Q: The target is a C-type lectin domain-containing protein from Bifurcata, with this sequence: MMGRVAYFSLCLFDILLFSTFPEAEASICARNWLQNQRNCSAYFDTKMTWHQAEIECQSYGRGAHLASILSEAEANLLAHHISSHQQIPNNVWIGLHDPRGNRRWRWSDESVYNFQAWNQSQPNISRRSKYCVELLLSTGFKKWKNALCRKPNTYICKYQL

The starting binder is a 90-residue helical minibinder: SAREELESIKERLENQLEFLLDSLERDRDLLADVEDIRREAEEFLRELRRMDPDDLDEARRRYDAIKAEILELFDEYFENRDERDERRDR

Backbone model:
């Protein structure tokens, strides 16, 4: 009697159910990271040199780097996020740097450098030593200044889903 | 899971090693130190493929040690670079 029950035709329906599980779970940011579309960002209130901060961002996994800023909308979101989480006032490292010292700015996450938000009279290229880029507290973290890479700053990391 | 963390350690170290090599590959003063770290990291990455979940604490300790070596070498590189650039700019 049990073998006649058609309730075991569920295998066909189970095939349809398996096809309805997309990769949606992989589309969310880690706990406590700010999500903006497919970008995940986190501010860290610990002072480091630029290269220490880059290595630390990479240590969070998921291909994280010091944050790139690729649009005005993203700049505003990150500035607000930093302002909400910073406890002791400080400038903030982002992923922009001049790794060859040739005045060609590059994002450490290899994003295309098209968007710019340099503060007035920046970048200062009259000397060769300021190869790393920080967000200025005095501008609400909306404008950029180049600085010595060994300067200790807090930092913001970013990865993409 | 411990297996996922072992894979994360592998990915993180691979990225950090690539960053070290791309940044310092042309520095003649540090060439031997860069090569030493590269060999150590690549050996650990080979061993990591054979580690199981019970090895996770050892994997973390070895990863932290190599990361610390990478950070120390970056500190030395940029101290030397800043001194050289200051002399040139005078």
């Amino acid at each position: 009697m049990m073998g006649r029950v058609a309730y075991f035709s569920l295998c066909l329906f189970d095939i349809l159910l398996f096809s309805t599980f997309p990769e949606a779970e992989a589309s969310i940011c880690a706990r406590n990271w700010l999500q903006n579309q497919r970008n995940c960002s986190a501010y860290f209130d610990t002072k480091m040199t630029w290269h220490q901060a880059e290595i630390e961002c990479q240590s969070y996994g998921r291909g994280a780097h010091l944050a790139s800023i690729l649009s005005e909308a993203e700049a505003n979101l990150l500035a607000h996020h930093i302002s909400s989480h910073q406890q002791i006032p400080n400038n903030v490292w982002i992923g922009l740097h001049d790794p060859r010292g040739n005045r060609r700015w590059r994002w450490s996450d290899e994003s295309v450098y098209n968007f710019q938000a340099w503060n007035q009279s920046q970048p200062n290229i009259s000397r060769r030593s300021k190869y790393c880029v920080e967000l200025l507290l005095s501008t609400g973290f909306k404008k950029w200044k180049n600085a010595l890479c060994r300067k200790p700053n807090t930092y913001i990391c970013k990865y993409q889903l | 899971s411990a297996r996922e963390e072992l894979e994360s350690i592998k990915e993180r170290l691979e990225n950090q090693l690539e960053f070290l090599l791309d940044s310092l590959e042309r520095d003649r003063d540090l060439l031997a130190d860069v090569e030493d770290i590269r060999r150590e990291a690549e050996e650990f990455l080979r061993e990591l493929r054979r580690m199981d979940p019970d090895d996770l604490d050892e994997a973390r300790r070895r990863y932290d040690a190599i990361k610390a070596e990478i950070l120390e070498l970056f500190d030395e590189y940029f101290e030397n670079r800043d001194e050289r650039d200051e002399r040139r700019d005078r």

Where do they meet?

A: Binder helices 1 and 3 lie against a target helix carrying H51, I55, Q58 and S59. Helix 3 continues toward target loops bearing R128, Y131 and R150. All structures and binding outcomes here are computational estimates, and none has been measured.

Q: What happens with R26A, K67E, F74L and D89Q in the binder?

A: The predicted effect is strongly negative. No reliable pose emerges, so the cause is uncertain. Binder K67 normally forms a salt bridge with target E56, which a glutamate might repel, and F74 packs against target H51 and I55.

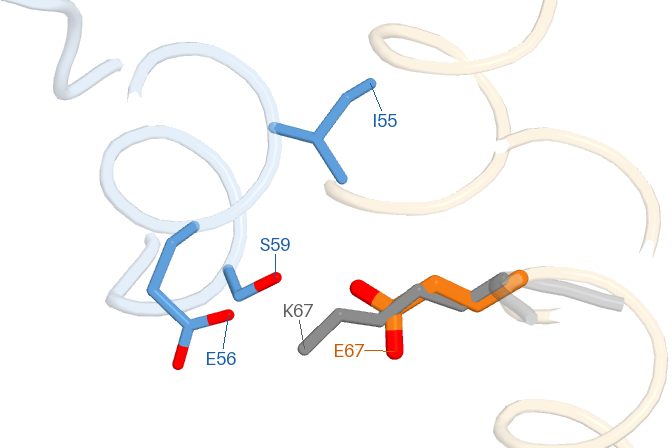
K67E overlaid on the earlier pose near target I55, E56 and S59, with the old side chain gray, the new one orange and target residues blue. Each close-up shows one of several predicted models, with close polar atoms joined by dashes; the text follows the consensus of the predictions, so the two can differ.

Q: How about F19Q with D85W?

A: This mutant ranks far lower than the start. Binder F19 covers target W50, H51, E54 and I55, whereas glutamine keeps only I55 and hydrogen-bonds to Q58. W85 leaves target Y131 for R100 as the pose shifts. Losing nonpolar cover at 19 plausibly contributes.

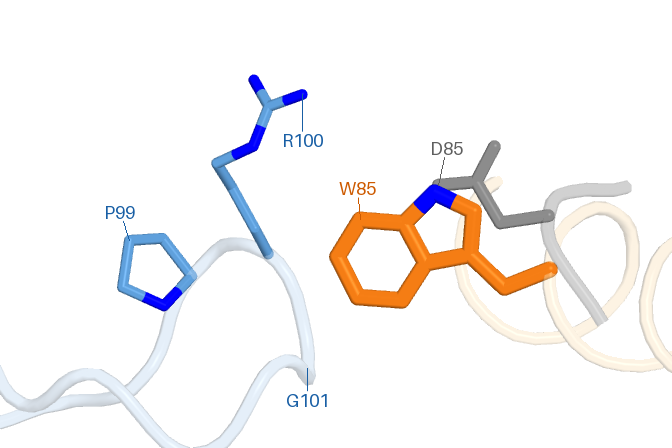
D85W near target P99, R100 and G101, with the old binder overlaid on the new pose.

Q: And L71R with R88N?

A: The pair is predicted to be tolerated, without gain, so the start stays. Binder R71 keeps target Q52 but loses I55, while N88 gives up an approach to the like-charged target R128. Hydrogen bonds to target S59 also disappear, suggesting they are dispensable.

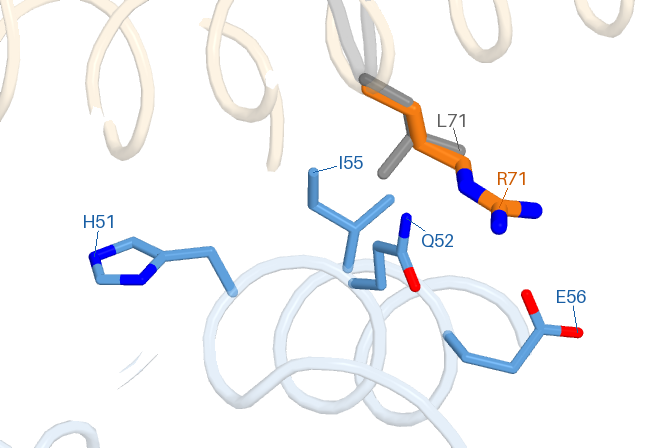
L71R beside target H51, Q52, I55 and E56.

Q: What do Q16N and E79R do?

A: This mutant is expected to be a much weaker binder. The shorter N16 hydrogen-bonds to target Q58 but loses the bonds to S59 and the I55 backbone. Binder R79 puts positive charge beside target R150. Either could be costly in this setting.

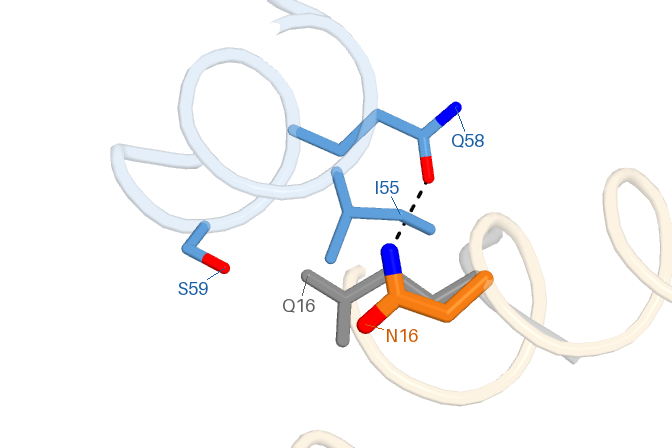
Q16N beside target I55, Q58 and S59.

Q: What about E11N with D82E?

A: It ranks level with the start and is not kept. Binder position 11 has no stable contact either way. The longer E82 retains the salt bridge to target R150 and reaches its backbone, without evident benefit.

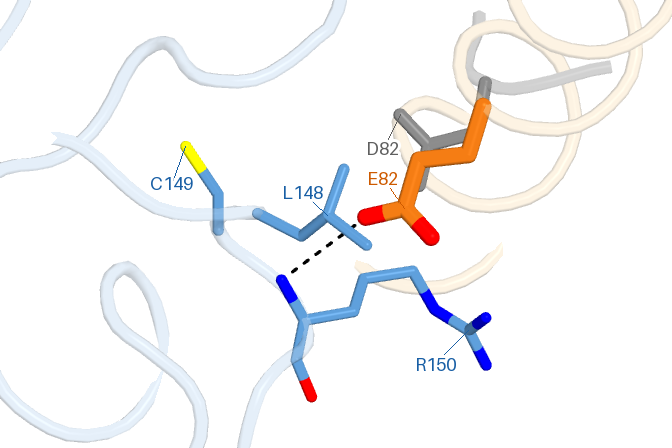
D82E beside target L148, C149 and R150.

Q: How does Q16T, D75N, R81M and D89Y fare?

A: The set is predicted to be very damaging. Binder T16 still touches target I55 but loses glutamine's hydrogen bonds, a possible cause. M81 stays against target Y131, Y89 hydrogen-bonds to R128, and N75 only grazes R150.

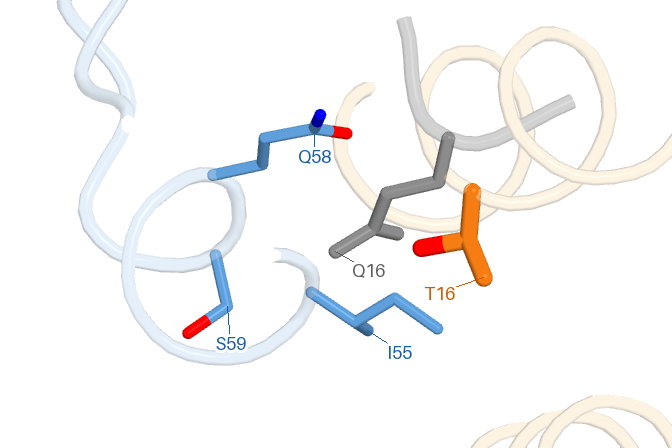
Q16T beside target I55, Q58 and S59.

Q: And D27S with D82E?

A: It scores above the start and becomes the current lead. Binder E82 packs against target L148 and R150 and hydrogen-bonds to the C149 and R150 backbone, while binder D75 gains a salt bridge to R150. Loop position 27 makes no lasting contact. Extra reach may help, but D82E brought no gain alongside E11N, so the credit stays with the pair.

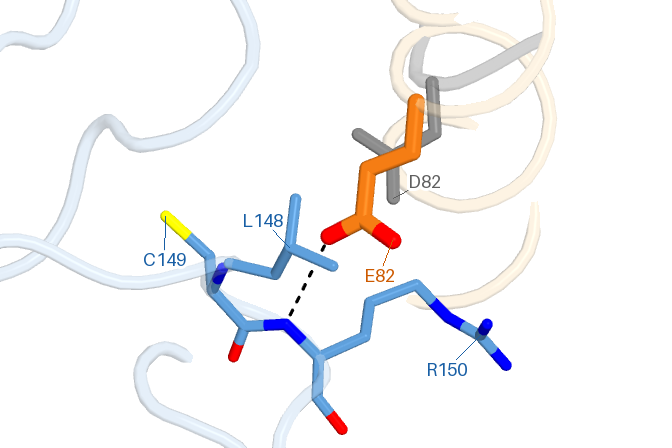
D82E with target L148, C149 and R150.

Q: On that background, what do D22E and L24T do?

A: The mutant ranks lower than the current lead. Binder E22 approaches the like-charged target E110, and hydrogen bonds to S59 are lost. Position 24 stays off the interface, so any effect of its threonine is presumably indirect.

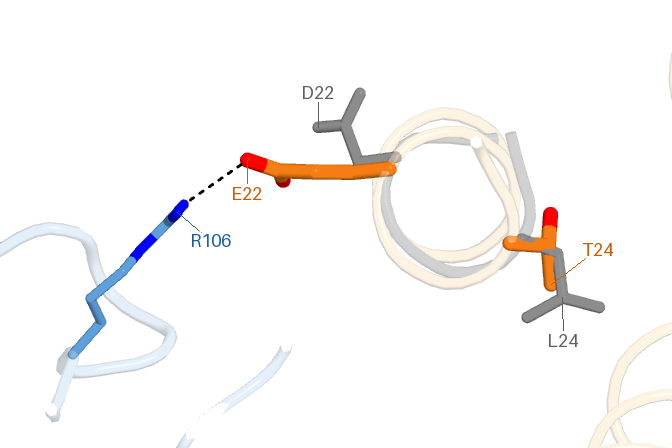
D22E and L24T, shown with target R106.

Q: What if D22E comes with F19M?

A: The predicted effect is negative. Binder M19 holds target H51, E54 and I55 but loses W50. E22 forms salt bridges with target R100 and R106, yet the pose shifts and binder R12 and Q16 lose hydrogen bonds to the target backbone. The new charge pairs apparently fail to compensate.

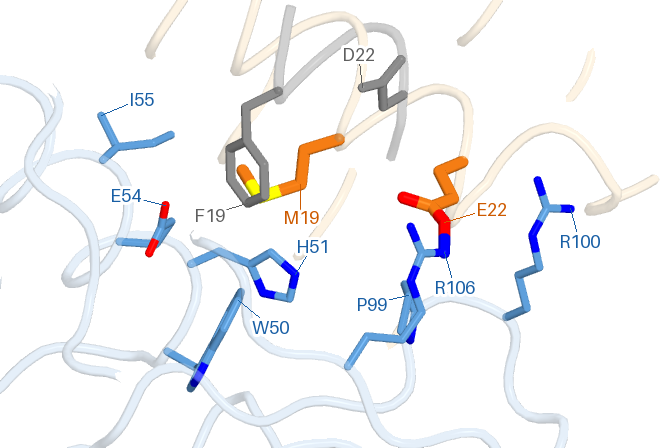
F19M and D22E with target W50, H51, E54, I55, P99, R100 and R106.

Q: How about N15Y with Q16N?

A: This mutant scores far below the current lead. Binder Y15 reaches target G63, while N16 again bonds to Q58 and loses S59 and the I55 backbone. In this pose, the tyrosine seems a poor replacement for that lost anchoring.

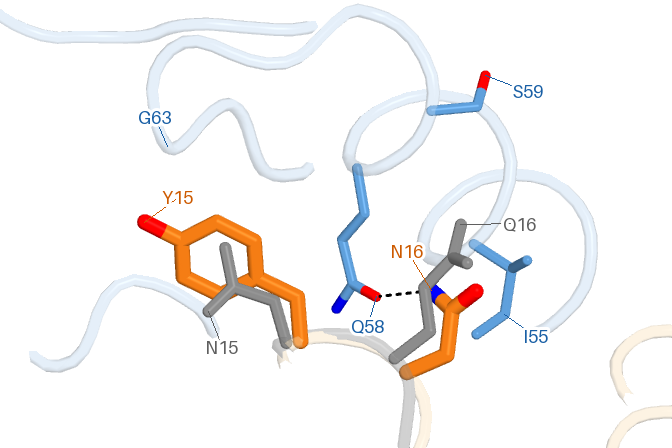
Q16N and N15Y near target I55, Q58, S59 and G63.

Q: And N15Y with S23T?

A: It is expected to be a weaker binder. Like the asparagine, binder Y15 merely brushes target Q58, and T23 finds no steady partner. The contacts do not explain the drop.

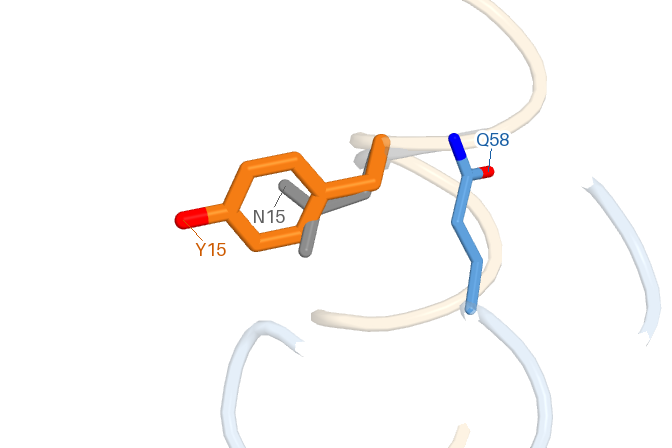
N15Y beside target Q58.

Q: What about N15Y, Q16N, F19M and E79R together?

A: The combination is predicted to be advantageous and becomes the current lead. The pose shifts, and binder Y15 now packs against target H65 and hydrogen-bonds to the S108 backbone. M19 covers target W50, H51, E54 and I55, N16 bonds to Q58, and R79 sits against R150 despite their like charges. Binder D22 gains a salt bridge to target R100, and S23 bonds to the P99 backbone.

Each substitution has appeared in a lower-ranking mutant. Their value probably depends on settling into this arrangement together.

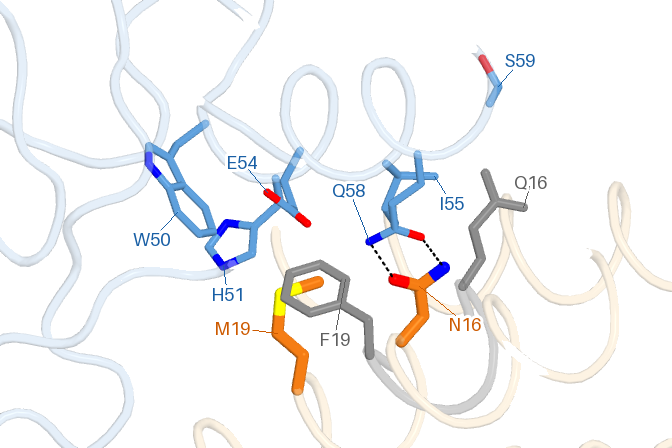
F19M and Q16N with target W50, H51, E54, I55, Q58 and S59.

Q: From there, what do M19W, Y63V, R81Y and D89A do?

A: The predicted effect is large and negative. Bulky W19 leaves target H51 and I55 for H65 and S108, and binder Y15 loses its hold on those residues, which suggests crowding. Y81 trades hydrogen bonds to target S129 and Y131 for packing, A89 loses the salt bridge to R127, and V63 loses a marginal contact.

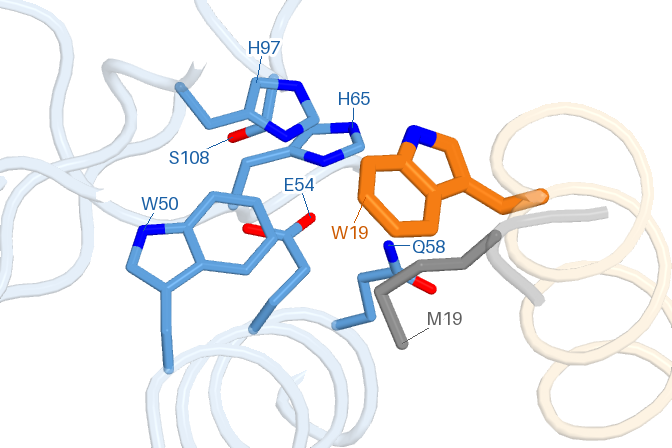
M19W near target W50, E54, H65 and S108, with the old binder overlaid on the new pose.

Q: And Y15H, D22E, L31R and A32P?

A: This mutant ranks far lower, with no dependable pose. Histidine may not reproduce tyrosine's contacts with target H65 and S108. Binder positions 31 and 32 lie off the interface in helix 2, where arginine or helix-breaking proline could disturb the fold.

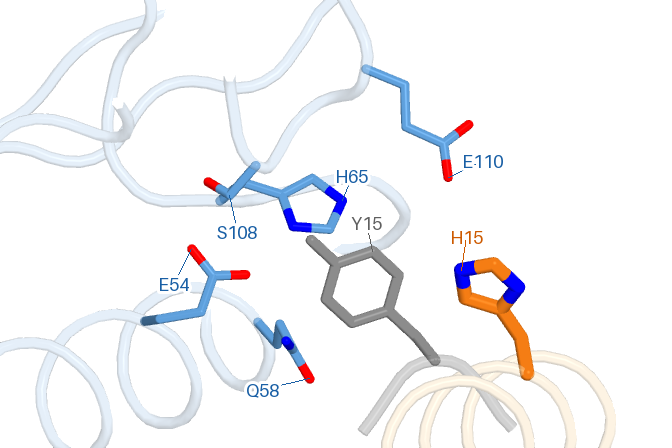
Y15H overlaid on the earlier pose near target E54, Q58, H65, S108 and E110.

Q: What about S1G with D22E?

A: These are predicted to be tolerated, and the current lead stays. Binder position 1 is away from the target. E22 keeps aspartate's salt bridges to target R100 and R106 and adds packing on P99, while binder M19 loses I55. Either acid seems to serve here.

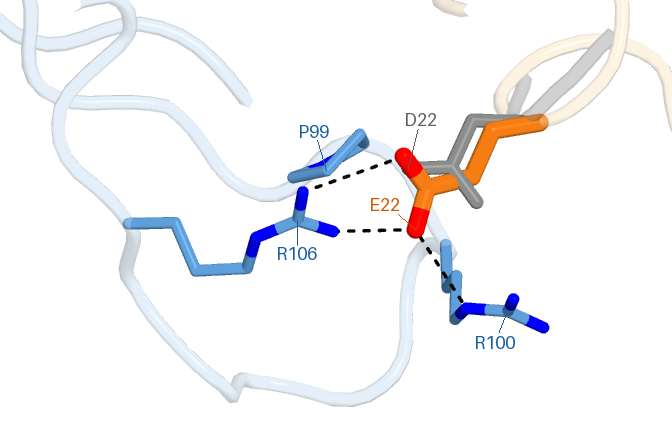
D22E beside target P99, R100 and R106.

Q: Which design is best overall?

A: The one carrying N15Y, Q16N, F19M, D27S, E79R and D82E. It ranks far above the start, with a confidently predicted interface.

Its sequence is: SAREELESIKERLEYNLEMLLDSLERSRDLLADVEDIRREAEEFLRELRRMDPDDLDEARRRYDAIKAEILELFDEYFRNREERDERRDR

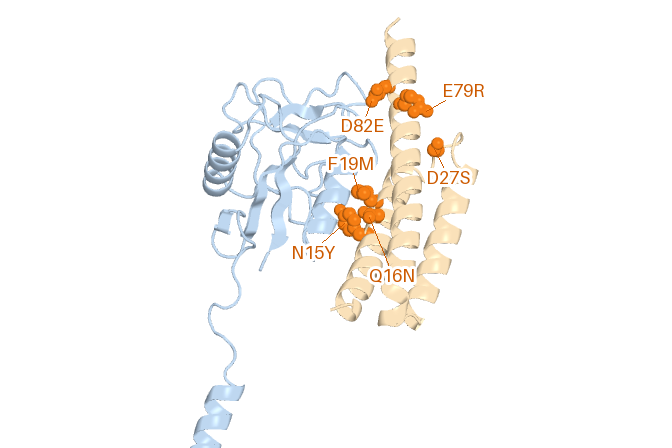
The final complex, with the target pale blue, the binder pale orange and side chains that differ from the start as orange spheres.

Q: What does this target want from a binder?

A: The predictions favor nonpolar cover over the target helix around H51 and I55, supplied by binder M19, L71, F74 and F78. Position 19 suits methionine or phenylalanine, depending on its neighbors. Beside it, tyrosine at 15 reaches target H65 and S108, and an amide at 16 bonds to Q58, although Y15 and N16 are favored only in combination with M19 and R79.

Around this center, the predictions favor acids facing target arginines: binder E11 with R62, D22 with R100 and R106, D75 and E82 with R150, and D89 with R127. Binder R81 and D85 add hydrogen bonds around target S129 and Y131. Charge matching is not absolute, since binder R79 remains beside target R150.

Glutamine or tryptophan at 19, threonine at 16, an acid at 67 and proline in helix 2 appear only in much lower-ranking mutants. They look best avoided, though none is examined alone.